Side-chain replacements in a minibinder against a Pucciniomycotina phosphatase-domain protein

The target is the phosphotyrosine protein phosphatase I domain-containing protein from Pucciniomycotina.

Target sequence: MAKLNVMIVCLGNICRSPLGGAVLAHLIKTRGLSADFDRIESCGTAGYHIGEEPDERSVAVCRKHGVPINSLAQQINPQHFHDFDWILASDKNNLKNLQRIQPPGSRAQVVLFGSFDDQQPIADPYYQRDGFEATYDQILRYCNAFLAHLGYGDAQANL

Starting minibinder sequence: EDLLTRFYAESKRILKEEGPEAAAESARRYVEENEDDKLDMLEILAEDFPDEPEFAELREERERLMAQ

Computed backbone of the complex, before any changes:
Amino acid sequence: MAKLNVMIVCLGNICRSPLGGAVLAHLIKTRGLSADFDRIESCGTAGYHIGEEPDERSVAVCRKHGVPINSLAQQINPQHFHDFDWILASDKNNLKNLQRIQPPGSRAQVVLFGSFDDQQPIADPYYQRDGFEATYDQILRYCNAFLAHLGYGDAQANL
Amino acid sequence: EDLLTRFYAESKRILKEEGPEAAAESARRYVEENEDDKLDMLEILAEDFPDEPEFAELREERERLMAQ
């Protein structure tokens, strides 16, 4: 069957969504799921950071946890809604903006990333005094819940 | 150049050239004039700008809107 494409979205594609994309891609690789996934990417609803590397706090927390992070910021475009199976919004404002621009007849399922777990937005980085550790932990939990929703949770217990 | 890109660029320029009070005043005018984009602008200030005390009221407004 066709491989799944997953896009993580925030506003600027610098802090939350690159972290989300990196953690999800890492989990897929380390759990041996690469045969079922093709593109694991992140993007922003806005374009003011296009071409920039992720925020240094996202890079640092990924490095601390051994998670590779190499993305450059990109902006969501109409073709993404046709090419991706899942578009996961970091917060409700991101979700509203994505729903407003989604082309009719496109195949992407556009949902809140937290909908697989606690239905909450990803934590506001403004109040993070721990170098994004709380945000990292939330994203890891959401990635695990997403993979479990797709049927991979129980299979991963044989580590 | 779209509105959020202009907001980001102008706010960064004013912060650098005129200081945080001027930048906060400029950002408040943007937020007041652009209701449909207000939450995105407030998020830009929270995520991409230094923690200046002059931005505190704008950050608090973001928190209130996110709690709704």
């Amino acid at each position: 069957m066709a491989k799944l494409n997953v896009m993580i979205v925030c506003l600027g594609n610098i802090c939350r969504s690159p972290l989300g994309g990196a953690v999800l891609a890492h989990l897929i690789k380390t759990r041996g799921l690469s045969a079922d996934f093709d593109r694991i990417e992140s993007c922003g609803t806005a374009g003011y950071h296009i071409g920039e590397e992720p925020d240094e706090r996202s890079v640092a927390v990924c490095r601390k946890h051994g998670v590779p992070i190499n993305s450059l910021a990109q902006q969501i475009n109409p073709q993404h809604f046709h090419d991706f199976d899942w578009i996961l919004a970091s917060d409700k404002n991101n979700l509203k903006n994505l729903q407003r621009i989604q082309p009719p007849g496109s195949r992407a399922q556009v949902v809140l990333f937290g909908s697989f777990d606690d239905q909450q937005p990803i934590a506001d980085p403004y109040y993070q005094r721990d170098g994004f550790e709380a945000t990292y932990d939330q994203i890891l939990r959401y990635c695990n819940a997403f993979l479990a929703h797709l049927g991979y949770g129980d299979a991963q217990a044989n580590l | 150049e779209d509105l959020l890109t202009r907001f980001y660029a102008e706010s960064k320029r004013i912060l650098k050239e005129e200081g945080p009070e001027a930048a906060a005043e400029s950002a408040r005018r943007y937020v007041e004039e652009n209701e449909d984009d207000k939450l995105d602008m407030l998020e830009i200030l929270a995520e991409d700008f230094p923690d200046e005390p002059e931005f505190a009221e704008l950050r608090e407004e973001r928190e209130r809107l996110m709690a709704q």

All structures here are generated by a model, and all effects on binding are predicted from them rather than measured.

Trial 1 changes binder leucine 4 to asparagine, which is predicted to be harmless but no improvement. Leu4, in the first helix, only grazes target Ala46, and Asn4 is similarly marginal against target Leu11, Ala46 and Tyr48. Elsewhere, binder Asp2 gains a hydrogen bond to target Gln75, while binder Asp48 stops packing against target His49. The starting design remains the incumbent, the design on which further replacements are made.

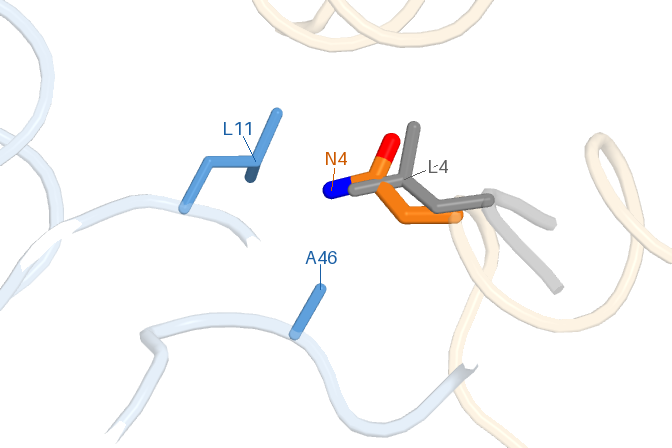
Leucine 4 to asparagine, with the old side chain in gray, the new one in orange, and target Leu11 and Ala46 in blue. Here and below, any dashes link polar atoms that lie close in one sampled model; a bond that most other predictions lack is treated as absent in the text.

In trial 2, binder isoleucine 44 to glutamine is strongly disfavored by the calculation. Ile44, in the third helix, rests against target Tyr48, whereas the variant cannot be placed reliably on the target. A flexible, polar amide is probably a poor substitute for a branched hydrocarbon against this aromatic ring.

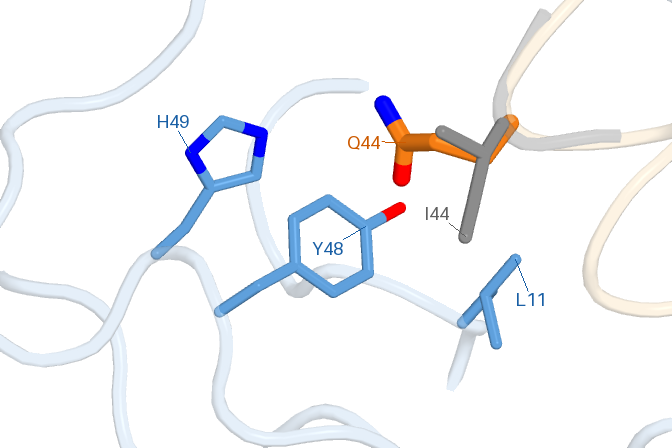
Isoleucine 44 to glutamine, laid onto the incumbent's pose, with target Leu11, Tyr48 and His49.

Trial 3 takes binder isoleucine 44 to tyrosine, and computed binding goes down sharply. No dependable complex emerges to show what becomes of the contact with target Tyr48. Together with the glutamine result, this suggests that the site needs a compact, nonpolar side chain and cannot readily fit a second ring.

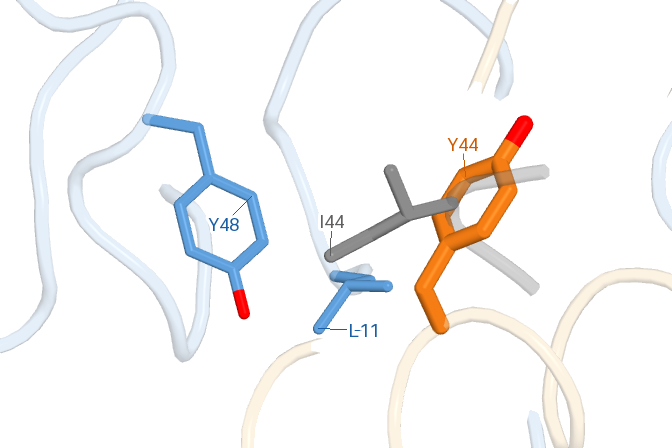
Isoleucine 44 to tyrosine, beside target Leu11 and Tyr48.

Binder glutamate 1 to methionine, in trial 4, is predicted to be helpful. Neither side chain at this terminal position holds a lasting contact with the target, so the benefit appears indirect. Binder Glu43 gains packing and a hydrogen bond with target Tyr126, and binder Glu47 gains packing with target Ile14. Binder Arg62 loses its packing against target Asp124 but keeps the salt bridge. The Met1 variant becomes the incumbent.

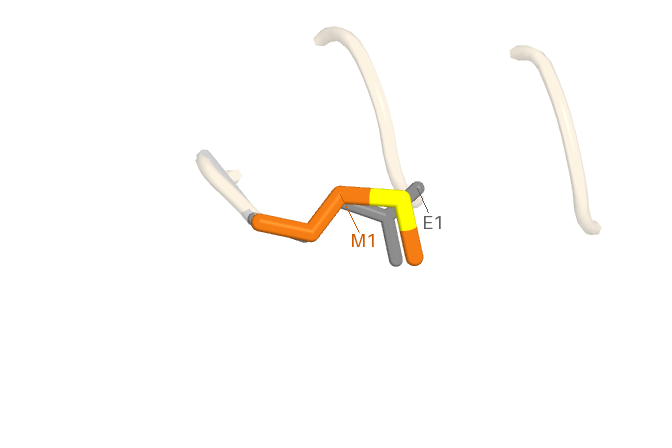
Glutamate 1 to methionine, with no target residue near enough to draw.

Trial 5 changes binder aspartate 40 to phenylalanine and is predicted to be very harmful. Asp40, in the third helix, lies against target Leu11 and hydrogen-bonds to target Asn93 and Asn97. The variant has no trustworthy bound arrangement. A phenyl ring cannot reproduce those hydrogen bonds, and it may be too large for a site suited to a short polar group.

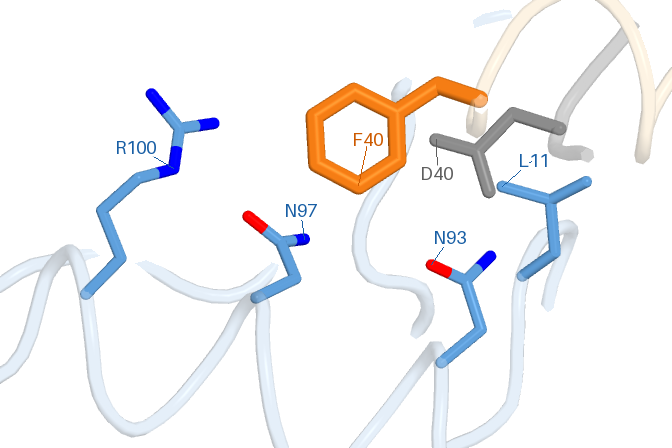
Aspartate 40 to phenylalanine, with target Leu11, Asn93, Asn97 and Arg100.

Trial 6 combines three binder replacements: aspartate 2 to serine, glutamate 43 to aspartate and isoleucine 44 to aspartate. Computed binding falls steeply, and the binder's placement becomes uncertain. Asp2 has no persistent partner, but Glu43 forms a salt bridge with target Arg16 and a hydrogen bond with target Tyr126, which a shorter acid might not reach. Asp44 would also put a charge where isoleucine meets target Tyr48. The individual effects cannot be separated.

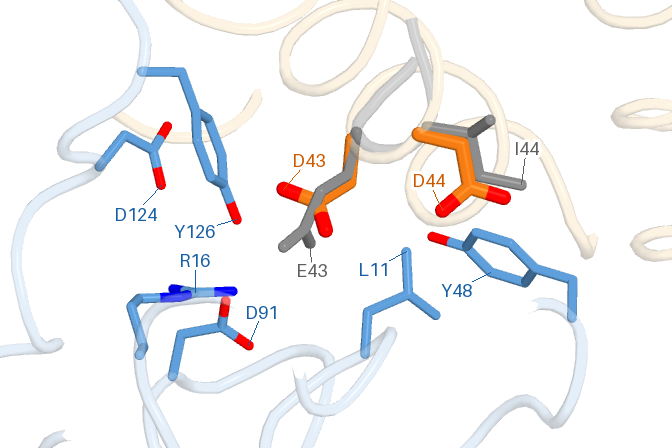
Glutamate 43 to aspartate and isoleucine 44 to aspartate, laid onto the incumbent's pose, near target Leu11, Arg16, Tyr48 and Tyr126.

In trial 7, binder arginine 62 to glutamine is disfavored by the calculation. Arg62, in the fourth helix, forms a salt bridge with target Asp124 while lying near the like charge of target Arg16. Gln62 only brushes target Tyr127, and binder Glu43 and Ala46 lose their contacts with target Tyr126. These losses apparently outweigh any relief from repulsion.

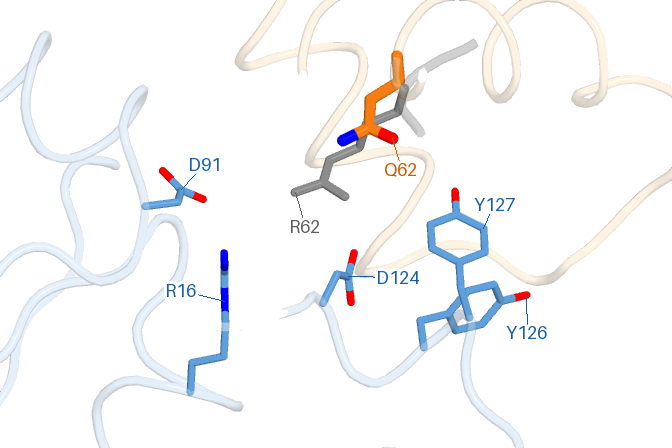
Arginine 62 to glutamine, with target Arg16, Asp91, Asp124, Tyr126 and Tyr127.

Trial 8 changes binder leucine 39 to phenylalanine, glutamate 43 to valine and glutamate 47 to leucine, a set predicted to be very harmful. In the incumbent's third helix, Leu39 touches target Asn93, Glu43 pairs with target Arg16, and Glu47 hydrogen-bonds to target Tyr48. The variant yields no reliable complex. Exchanging two carboxylates for hydrocarbons plausibly leaves polar partners unsatisfied, although the bulkier Phe39 could also contribute.

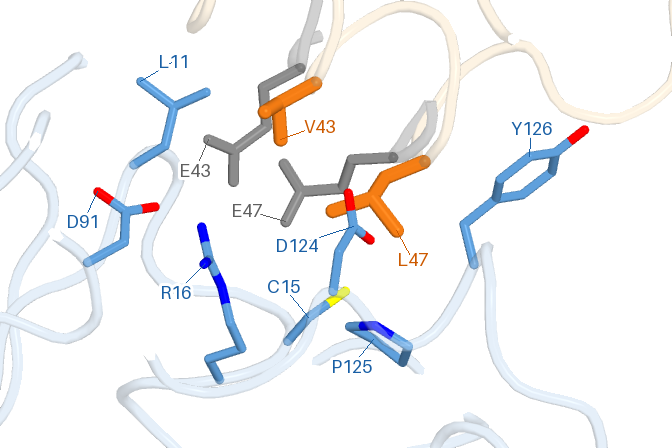
Glutamate 47 to leucine and glutamate 43 to valine, near target Leu11, Cys15, Arg16 and Tyr126.

Trial 9 converts binder alanine 46, arginine 59 and arginine 62 each to tyrosine, and computed binding goes down by a large margin. Binder Ala46 normally sits against target Tyr126 and Tyr127, Arg59 against target Tyr127, and Arg62 pairs with target Asp124. The new contacts cannot be assigned with confidence. Crowding by three added rings and loss of the salt bridge are both possible causes.

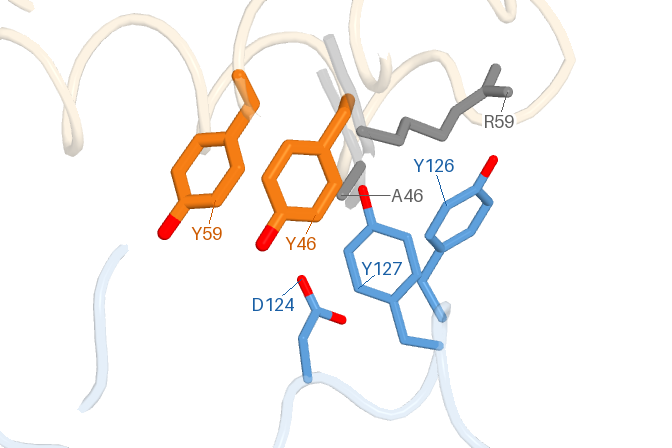
Alanine 46 to tyrosine and arginine 59 to tyrosine, with target Asp124, Tyr126 and Tyr127.

Trial 10 changes binder aspartate 51 to serine, glutamate 60 to alanine and glutamate 63 to alanine. The calculation favors the combination, which becomes the incumbent. Position 51, in a loop, and position 60, in the fourth helix, have no regular target partner before or after. Ala63 touches target Tyr127 as Glu63 does, while binder Arg59 loses that contact. Removing three negative charges may ease the approach of an acidic binder to target Asp91 and Asp124, but no single replacement can be credited.

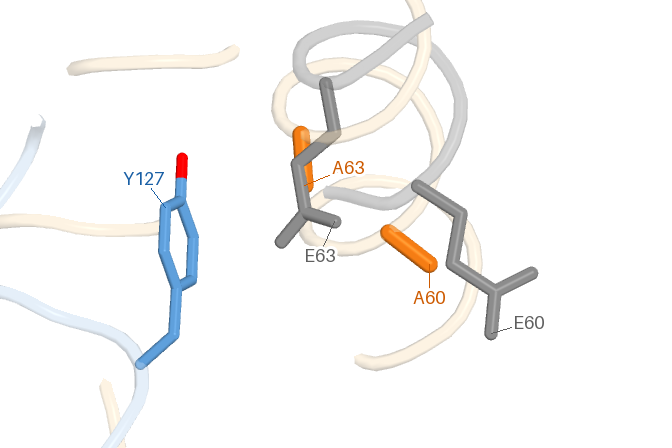
Glutamate 63 to alanine and glutamate 60 to alanine, with target Tyr127.

With binder valine 31 to leucine, in trial 11, computed binding goes down. This second-helix position makes no sustained contact with the target in either form, so the contacts do not explain the result. The larger side chain may disturb the binder's own packing.

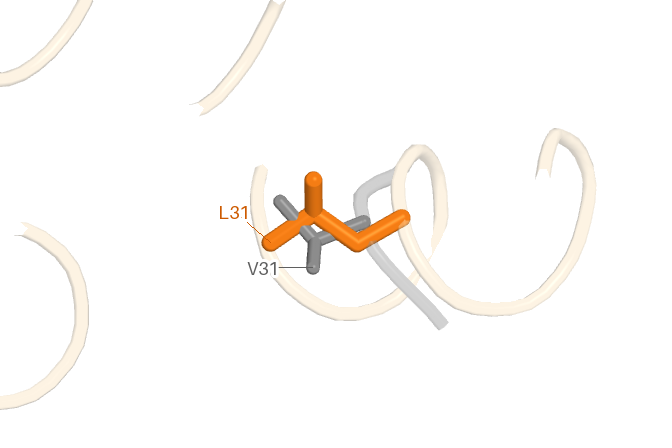
Valine 31 to leucine, with no target residue within drawing range.

Trial 12 changes binder aspartate 40 to glutamate and is predicted to be harmful. Glu40 still touches target Leu11 but lacks the hydrogen bond to target Asn93, and binder Leu39 also loses contact with that asparagine. Since the charge is unchanged, the extra methylene probably misplaces the carboxylate. This agrees with the phenylalanine result in pointing to a short polar side chain.

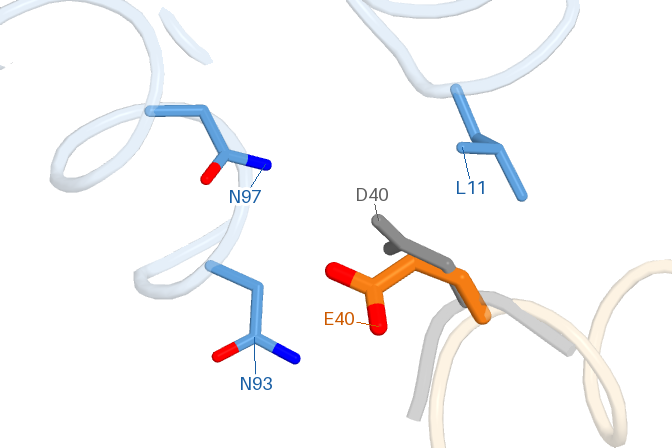
Aspartate 40 to glutamate, beside target Leu11, Asn93 and Asn97.

In trial 13, binder isoleucine 14 to valine leaves computed binding essentially unchanged. Neither residue at this first-helix position engages the target consistently, and valine keeps the branched, nonpolar character with one carbon fewer. The incumbent retains its isoleucine.

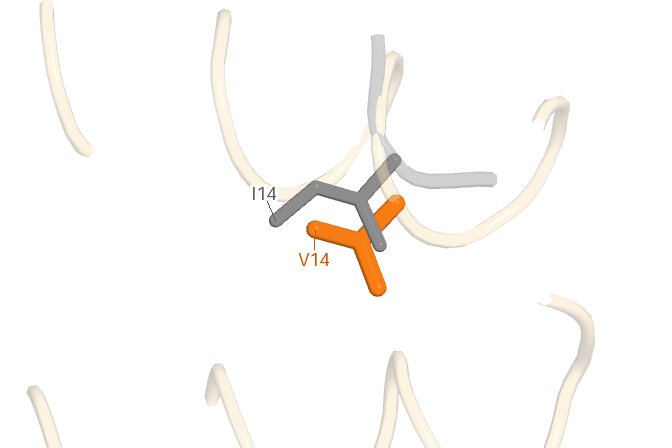
Binder isoleucine 14 to valine, with no target residue close enough to show.

Binder alanine 46 to isoleucine, in trial 14, is disfavored by the calculation. The alanine, in the third helix, fits against both target Tyr126 and Tyr127, whereas the isoleucine keeps only Tyr127. Binder Glu43 also loses its packing and hydrogen bond with target Tyr126, and a new hydrogen bond from binder Asp48 to target Tyr48 does not compensate. The added bulk seems to hold Tyr126 away from the helix.

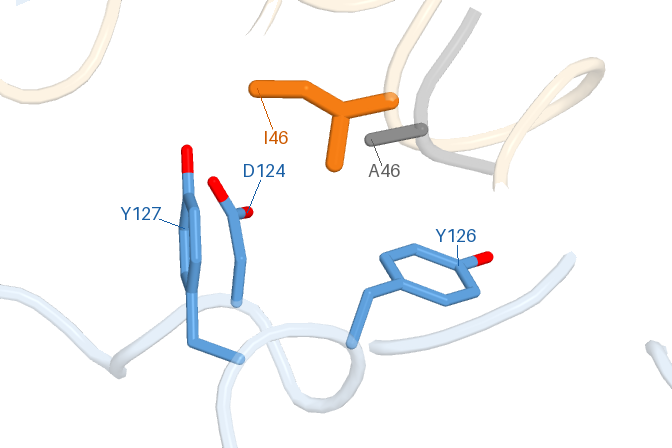
Binder alanine 46 to isoleucine, with target Asp124, Tyr126 and Tyr127.

Trial 15 takes binder glutamate 47 to asparagine, and computed binding drops. Glu47 lies against target Ile14, Cys15 and Tyr126, hydrogen-bonds to target Tyr48 and Tyr126, and has a backbone hydrogen bond with target Arg57. Asn47 merely skims target Arg57, Asp124 and Tyr126. Binder Glu43 and Ala46 also lose hold of target Tyr126, although binder Asp48 gains a hydrogen bond to target Tyr48. The shorter, neutral amide probably cannot span the same partners.

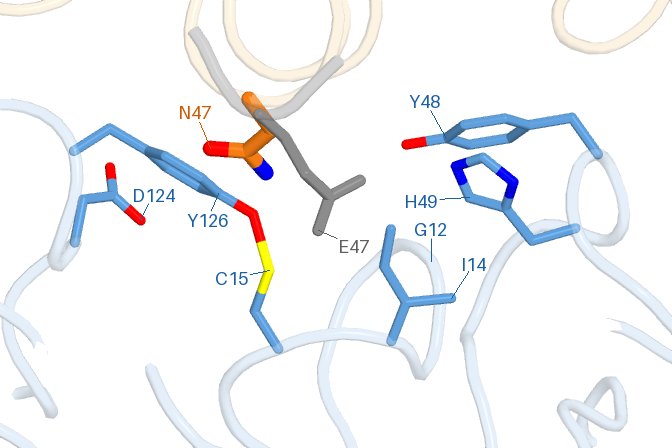
Glutamate 47 to asparagine, among target Ile14, Cys15, Tyr48, His49, Asp124 and Tyr126.

Trial 16 changes binder leucine 15 to alanine, which is favored by the calculation and joins the incumbent. Neither residue at this first-helix position has a stable target contact. Binder Glu47 trades packing against target Ile14 and Cys15 for a hydrogen bond to target His49, while binder Asp48 loses its bond to that histidine. Binder Pro50 now meets target Tyr126, and binder Arg59 regains target Tyr127. The smaller side chain may let the helices settle differently.

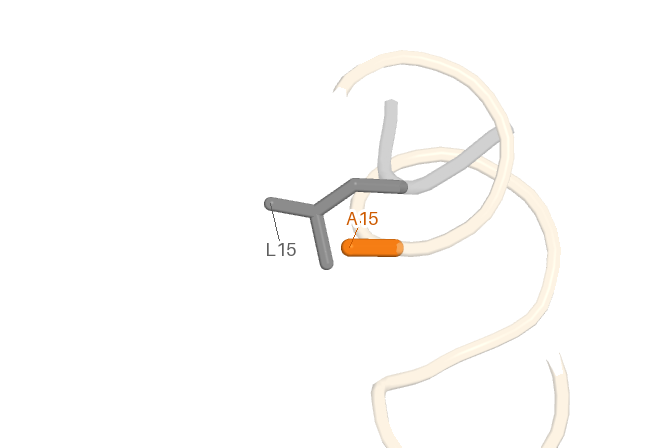
Leucine 15 to alanine, too far from the target for any of its residues to be drawn.

In trial 17, binder tyrosine 30 to tryptophan is predicted to be very harmful. Neither ring, in the second helix, keeps contact with the target. Binder Glu47 exchanges its bond to target His49 for one to target Tyr126 and returns to target Ile14 and Cys15. Binder Pro50 leaves target Tyr126, and binder Met66 leaves target Asn93. The larger ring may distort the helical bundle, though these shifts do not clearly explain so large a loss.

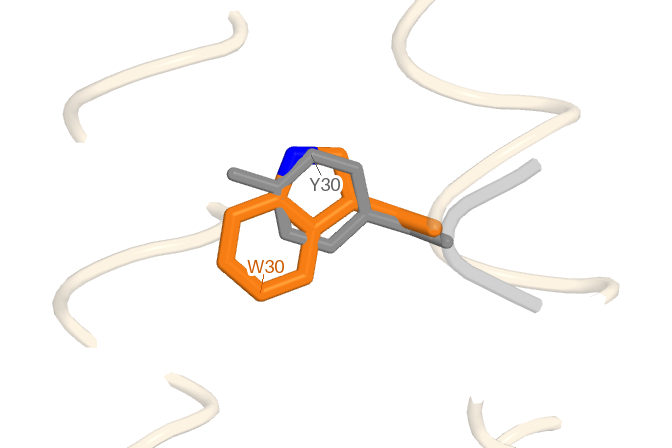
Tyrosine 30 to tryptophan, with no target residue near enough to appear.

Trial 18 combines binder serine 26 to asparagine, glutamate 32 to alanine and glutamate 54 to aspartate. Computed binding goes down. The first two positions lie in the second helix and the third in a loop, all without lasting target contacts in either form. Binder Glu47 again gives up target His49, bonding to target Tyr126 and touching target Ile14 and Cys15. The effect appears indirect and cannot be assigned to one replacement.

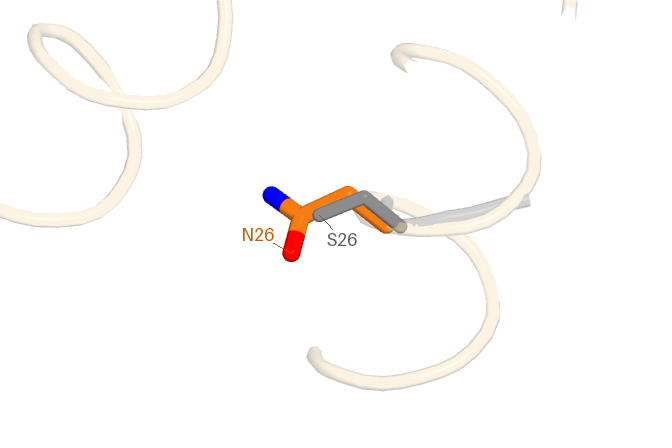
Serine 26 to asparagine, with no target residue within drawing distance.

Trial 19 changes binder leucine 4 to phenylalanine, tyrosine 8 to leucine and arginine 62 to glutamate. The calculation strongly disfavors the set and finds no dependable bound position. Leu4 is peripheral, but Tyr8 rests against target Tyr48 and His49, which leucine may cover less well. Glu62 would set a negative charge against target Asp124 in place of a salt bridge. That fits the glutamine result at this position, although the three effects remain entangled.

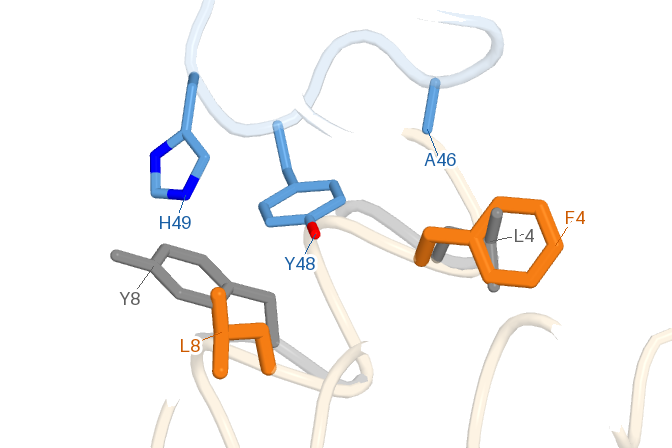
Tyrosine 8 to leucine and leucine 4 to phenylalanine, laid onto the incumbent's pose, with target Ala46, Tyr48 and His49.

The best design overall is the incumbent from trial 16, which differs from the start by binder Met1, Ala15, Ser51, Ala60 and Ala63. Its computed binding is far better than that of the starting design, and its interface is predicted with confidence.

Final sequence: MDLLTRFYAESKRIAKEEGPEAAAESARRYVEENEDDKLDMLEILAEDFPSEPEFAELRAERARLMAQ

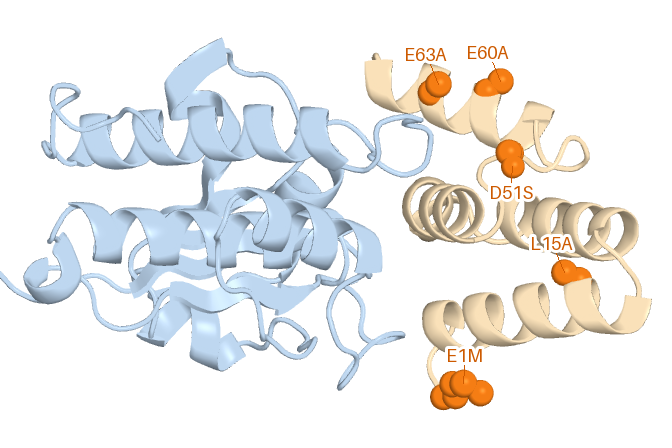
The final complex, with the target in pale blue, the binder in pale orange and side chains that differ from the start as orange spheres.

For this target, the predictions favor a binder whose third helix carries the center of the interface with closely sized side chains. Position 40 suits a short aspartate that hydrogen-bonds to target Asn93 and Asn97. Position 44 suits a compact, nonpolar isoleucine against target Tyr48, and position 46 a small alanine against target Tyr126 and Tyr127. Position 47 suits a glutamate long enough to reach target Tyr48 and His49. Binder Glu43 links target Arg16 and Tyr126, although it is never tested alone.

On the flanks, the predictions favor arginine at binder position 62, opposite target Asp124. Binder Thr5 and Tyr8 cover target Tyr48, binder Leu39 and Met66 meet target Asn93, and binder Pro50 and Arg59 lie against target Tyr127, though no trial isolates their side-chain preferences. The calculation argues against added bulk at binder positions 30, 31, 40 and 46, polar or aromatic residues at 44, and loss of the charged side chains at 47 or 62. The predicted gains come from keeping the central residues and adjusting those around them, with fewer acidic side chains at selected peripheral sites and a smaller residue at binder position 15.